Student: The target is the YjcF protein from Jannaschia.

Target sequence: MIARHDELPPEAVAIRRAVFIEEQGIPEPLELDGTDPGFTHWVLHENDHPVATLRSKVTDGEVKIGRVATLARARGRGHAKRLIEAAMEAARRDGATRAYLSAQETVIPWYESLGFTAEGPPYDDAGIPHRDMRKGL

Starting minibinder: EELSEEEMERLVRELVRLPPEAFRTPEGRRRFARAFLRLGRALFARYRRGGPPRSAQGRRLLRAFFFFRDINNTIN

The two are predicted to dock like this:
């Protein structure tokens, strides 16, 4: 079951703390940095337990997705993909026509498997080659 | 473990150079995750002691870490 929230719910905070702060070591002010207002928040439940989350925002007809996190015990089960698909479908119903992300070249094939297409020339971001990637909704 | 900024840059280059095929296997995904977590431990130990990075190199490393975080969390 996937739940949609217009404000950051406690379940999403708990998952993000477990993954980003506890597992990955990100300092709390960098993870909970005041940017969550204005995003839609998605929580996936496995057997009634919240196990994965992401946030999405539609701007100028494009949906952007971030803060993707799955609890370690629930990884490898396609949960991130299901959440991404749910956020994109909701954005389509709300009038968005595209999904956008910037992808490191090494993961382009993974995003292509979700229907994204690389557009434009490669560009540098933090010394890492990137491509803009878009998918029609 | 404490790493210099130069050592962290080498780790970023290692992560960038992984071929796309590496992400198709559990072993390759684990190798990516280990390098990514090692980068994070070193970077955020510095952040905790001295706050946000002041150098251009330090700011690049922080940005790169969050890019790799998104990859790691999406492909799992």

Tutor: Every structure and binding effect here is computed, not measured.

Student: In the binder, Leu37 touches target Glu23 and Gln24, Phe67 meets target His130, and Arg69 pairs with target Glu31. Are Leu37→Thr, Phe67→Asp and Arg69→Lys worth making?

Tutor: Probably not; predicted binding falls steeply, with no reliable placement of the binder. Asp67 might repel target Asp125, though the substitutions aren't separated. The starting design remains the incumbent.

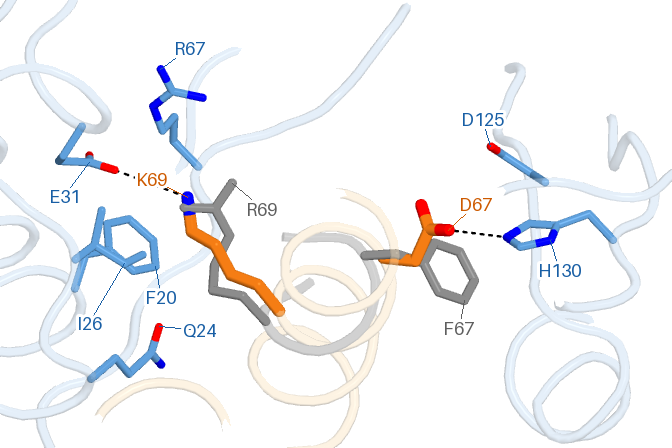
Arg69→Lys and Phe67→Asp, old side chains gray and new ones orange, with target Glu31, Asp125 and His130 in blue. In every panel, a dashed line is a polar contact in that particular model; the description keeps to bonds found in a majority of the models.

Student: Binder Phe23 and Ile71 both rest against target Val107. With Phe23→Tyr and Ile71→Arg, does binding drop?

Tutor: Yes, it is predicted to drop sharply. The new contacts are uncertain, but a charge beside that hydrophobic valine is plausibly costly.

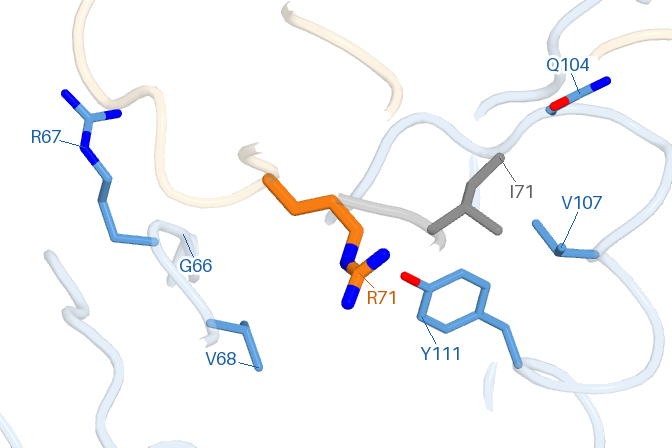
Ile71→Arg overlaid on the earlier pose, with target Gln104, Val107 and Tyr111.

Student: Binder Phe36 touches target Gln24, and Arg69 lies against target Phe20. Do Phe36→Gln and Arg69→His leave binding better or worse?

Tutor: Much worse, by prediction. No dependable geometry emerges, so lost aromatic packing at 36 is only a guess.

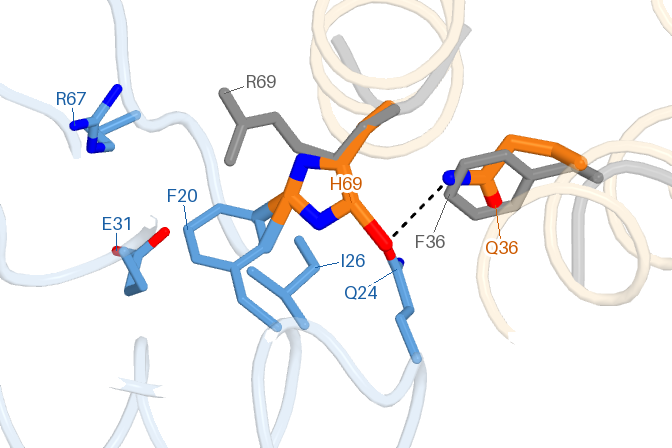
Arg69→His and Phe36→Gln, with target Phe20, Gln24 and Glu31.

Student: Binder Asn73 hydrogen-bonds to the target's Gln24 and Val68 backbone. How would you characterise Asn73→Lys together with Arg69→Met and Ile71→Ser?

Tutor: Very unfavourable: modelled binding suffers badly. Lysine may not reproduce those bonds, and serine offers little hydrophobic surface.

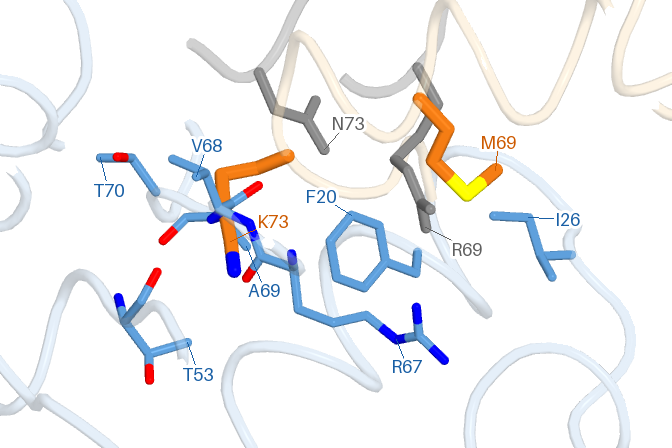
Asn73→Lys and Arg69→Met overlaid on the earlier pose, with target Phe20, Arg67 and Val68.

Student: Is complex formation favoured by Leu37→Arg and Phe66→Asp, replacing side chains that cover the target's Glu23, Gln24 and Ile26?

Tutor: It is disfavoured in the prediction, and the arrangement becomes unclear. Both substitutions put charge where nonpolar packing probably serves better.

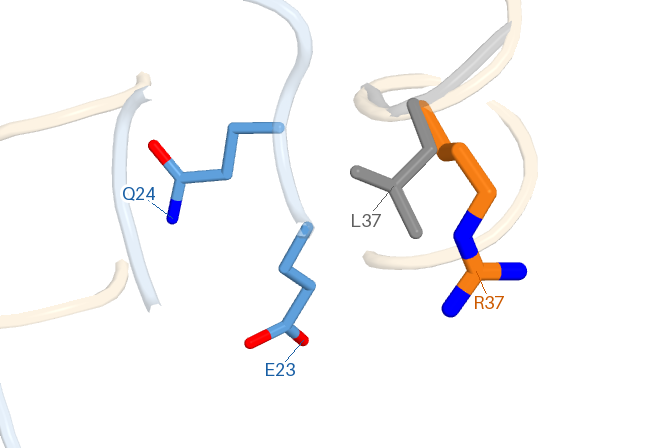
Leu37→Arg overlaid on the earlier pose, with target Glu23 and Gln24.

Student: Binder Phe44 spans target Gly25, Ile26, Pro27 and Leu30, while Arg63 forms a salt bridge with target Asp125. Do Phe44→Val and Arg63→Met damage binding?

Tutor: They do; computed binding suffers severely. Valine probably cannot cover that stretch, and methionine has no charge for the bridge.

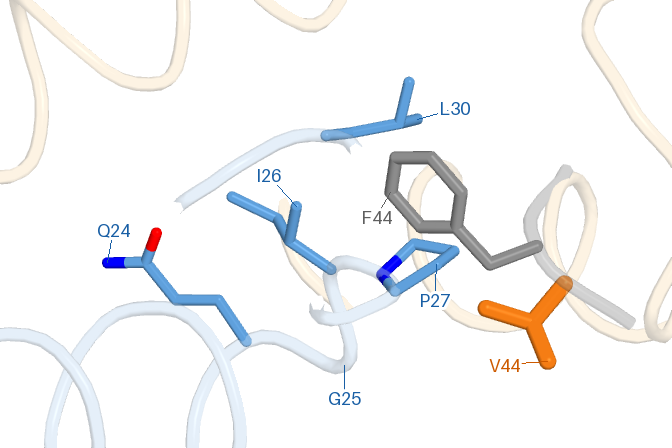
Phe44→Val overlaid on the earlier pose, with target Gly25, Ile26 and Pro27.

Student: Are Phe67→His and Asn76→Gln worthwhile? The binder's Phe67 touches target His130, and its Asn76 contacts target Arg75 and Gly76.

Tutor: Probably, yes. A large gain is predicted, making this the incumbent. His67 hydrogen-bonds to target Asp125 and nestles against target Ile128 and His130. Gln76 keeps the old contacts, while binder Phe23 loses target Thr106. A ring that also hydrogen-bonds seems to suit this partly polar site, though Gln76 may contribute.

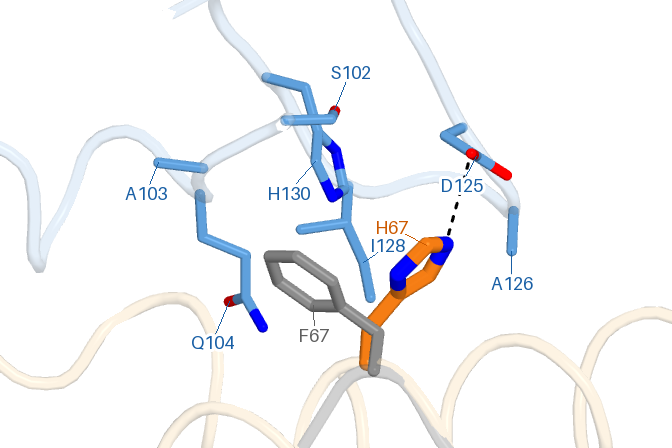
Phe67→His, with target Asp125, Ile128 and His130.

Student: Binder Ala64 grazes target Ala126 and Ile128, Asn73 bonds to target Gln24, and Gln76 touches target Arg75. Does binding drop with Ala64→Lys, Asn73→Ala and Gln76→Asn?

Tutor: Yes, the predicted drop is large. Alanine cannot make Asn73's side-chain hydrogen bonds, which is one possible cause.

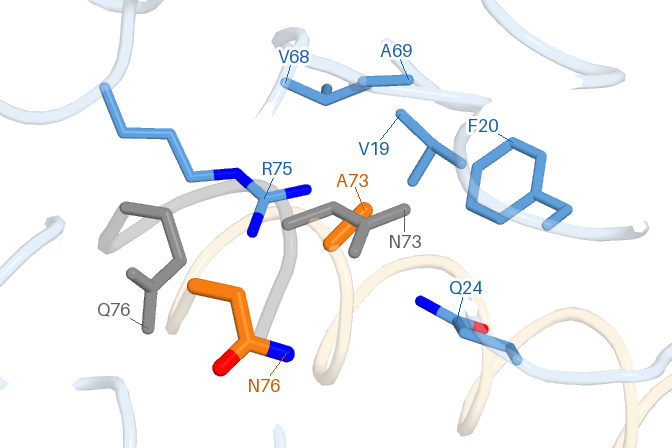
Asn73→Ala and Gln76→Asn, with target Gln24, Val68 and Arg75.

Student: Binder Thr74 sits against target Trp110 and Tyr111, while Arg63 and Gln76 bond to target Asp125 and Gly76. Is a design with Arg63→Gln, Thr74→Glu and Gln76→Pro better or worse than the incumbent?

Tutor: Far worse in predicted binding, with no trustworthy structure. Any of the three could hurt: glutamine forfeits the salt bridge, glutamate brings charge to aromatic rings, and proline constrains the backbone.

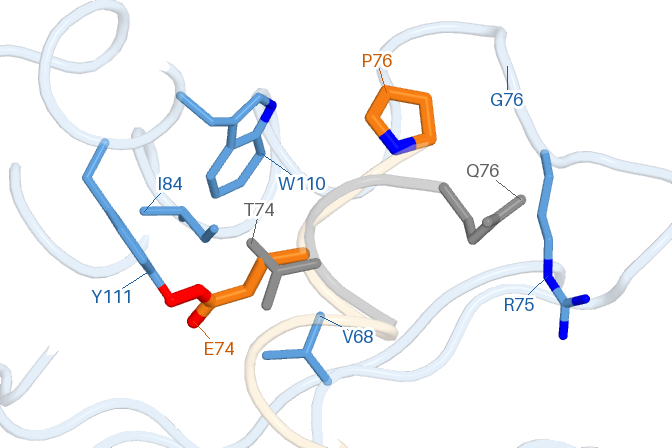
Thr74→Glu and Gln76→Pro, with target Gly76, Trp110 and Tyr111.

Student: What is the effect of Glu2→Arg, Ile71→Val and Thr74→Leu? Binder Glu2 has no lasting contact, Ile71 touches target Gln104 and Val107, and Thr74 meets that aromatic pair.

Tutor: Favourable: modelled binding improves, and all three join the incumbent. Val71 and Leu74 keep the same partners, Arg2 stays unengaged, and binder Val16 gains target Pro129. Leucine plausibly suits the aromatic rings better than polar threonine, but its share isn't isolated.

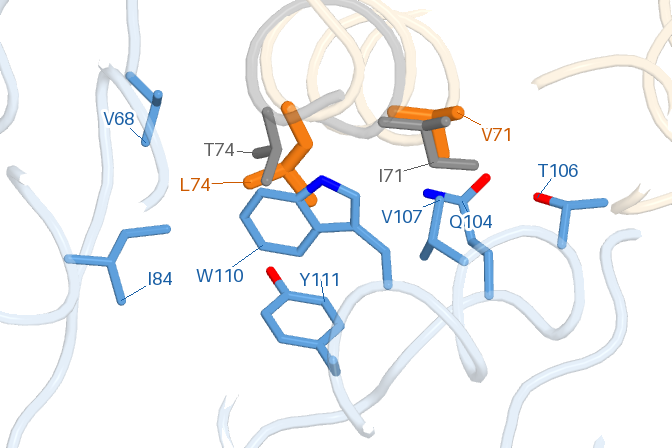
Thr74→Leu and Ile71→Val, with target Val107, Trp110 and Tyr111.

Student: Binder Phe44 and Phe66 both touch target Ile26, and Arg69 meets target Phe20. Do Phe44→Arg, Phe66→Leu and Arg69→Tyr favour or disfavour the complex?

Tutor: They are predicted to disfavour it strongly. Removing two rings around target Ile26 may undo that hydrophobic cluster.

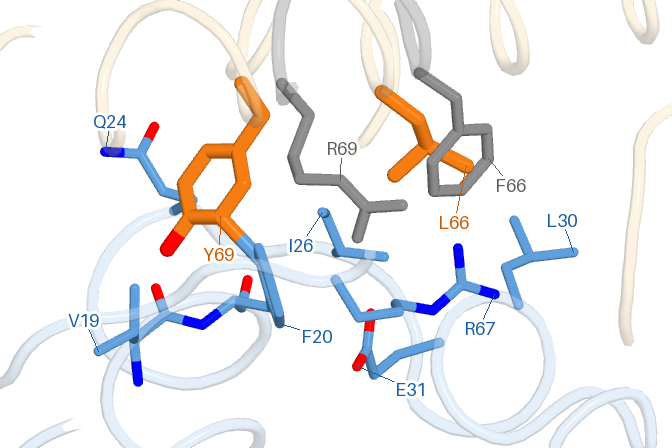
Arg69→Tyr and Phe66→Leu, with target Phe20, Ile26 and Leu30.

Student: Binder Arg63 pairs with target Asp125, and Phe68 covers target Ile128. Do Arg63→Glu and Phe68→Arg, again with Arg69→Tyr, harm binding?

Tutor: They do; expected binding suffers greatly. Glutamate probably repels that aspartate, and arginine seems a poor partner for isoleucine.

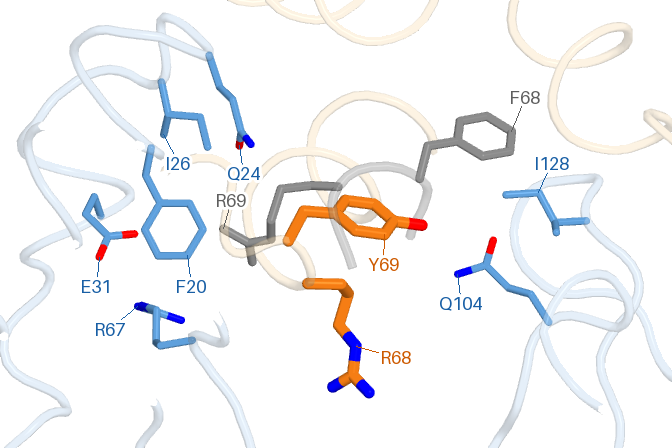
Arg69→Tyr and Phe68→Arg overlaid on the earlier pose, with target Phe20 and Ile128.

Student: Binder Phe44 lies along target Gly25 to Pro27, and Gln76 against target Arg75. Are Phe44→Tyr and Gln76→Gly worth a try?

Tutor: Probably not; a large loss is predicted, and the contacts are too uncertain to explain it. The hydroxyl may fit poorly, or glycine may loosen the binder's end.

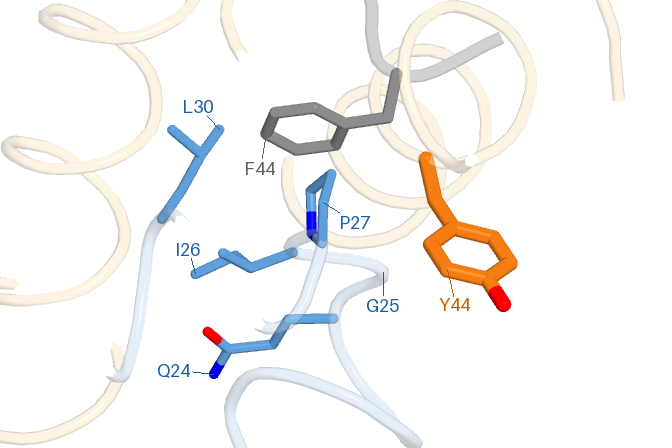
Phe44→Tyr, with target Gly25, Ile26 and Pro27.

Student: Binder Arg69 touches target Phe20 but sits near the positive target Arg67, while binder Asn72 just brushes target Gln24. Does binding drop with Arg69→Ser and Asn72→Tyr?

Tutor: No, it is predicted to climb, giving a new incumbent. Ser69 hydrogen-bonds to target Gln24, and Tyr72 to target Glu23 and Arg75, although binder Val16 loses target Pro129. Relieved repulsion, the new bonds or both could be responsible.

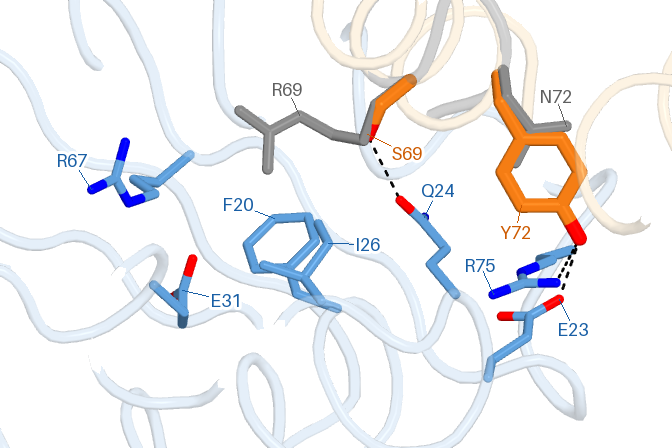
Arg69→Ser and Asn72→Tyr, with target Glu23, Gln24, Arg67 and Arg75.

Student: Binder Arg30 and Arg46 make no persistent contact with the target. Do Arg30→Ala and Arg46→Ala leave binding better or worse?

Tutor: Neither; predicted binding looks about equal, so the incumbent stays. Binder Pro20 slips off target Thr106, but both alanines remain outside the interface, presumably why little changes.

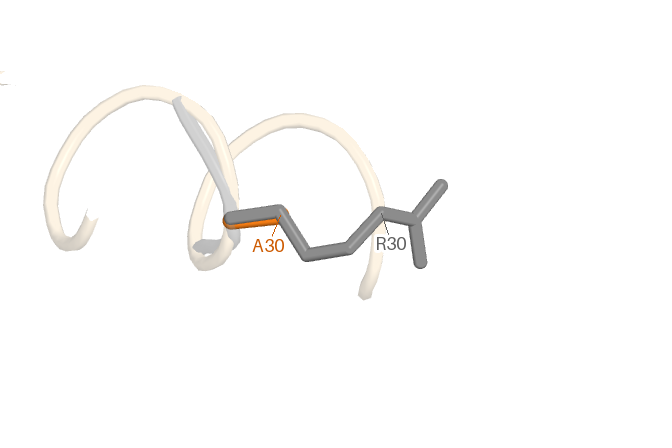
Arg30→Ala, with no target residue near enough to draw.

Student: Binder Tyr47 rests on target Pro27 and Leu30, while Ala64 skims target Ile128 and Phe68 covers it. How would you characterise Tyr47→Val, Ala64→Tyr and Phe68→His?

Tutor: Strongly unfavourable for computed binding. Tyr64 and His68 both touch target Ile128, but binder Val16 loses it, and Val47 has no stable partner. Lost packing at either site could be the cause.

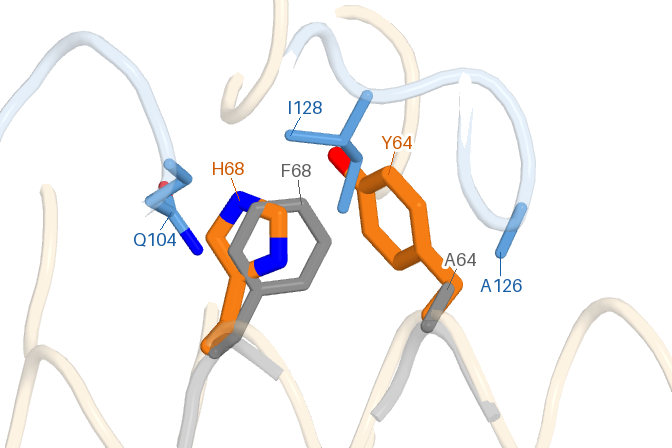
Phe68→His and Ala64→Tyr, with target Gln104, Ala126 and Ile128.

Student: Which design is best overall?

Tutor: The one carrying Glu2→Arg, Phe67→His, Arg69→Ser, Ile71→Val, Asn72→Tyr, Thr74→Leu and Asn76→Gln. It is predicted to bind far better than the start, with a confidently modelled interface.

Its sequence: ERLSEEEMERLVRELVRLPPEAFRTPEGRRRFARAFLRLGRALFARYRRGGPPRSAQGRRLLRAFFHFSDVYNLIQ

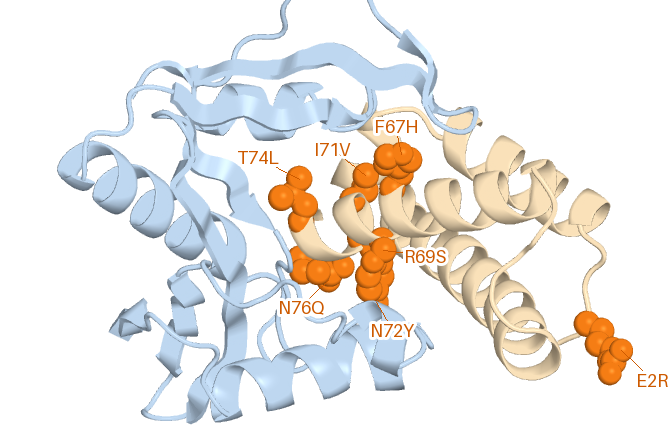
The whole complex, target pale blue and binder pale orange, with side chains changed from the start as orange spheres.

Student: So what does this target want from a binder?

Tutor: The predictions favour hydrophobic cover for three patches: binder Phe44, Tyr47, Phe65 and Phe66 around target Ile26, Pro27 and Leu30; binder Val16 and Phe68 on target Ile128; and binder Val71 and Leu74 against target Val107, Trp110 and Tyr111. Binder Phe36 and Leu37 add packing at target Gln24.

They also favour matched polar partners: binder Arg63 and His67 for target Asp125, compact Ser69 and Asn73 for target Gln24, and Tyr72 reaching target Glu23 and Arg75. Binder Gln76 keeps a backbone bond to target Gly76.

They discourage charges on the hydrophobic patches, trimming the aromatic cluster, removing the bonds at binder positions 63 and 73, and possibly a positive charge beside target Arg67. Because the substitutions come in groups, each single-position preference remains an inference.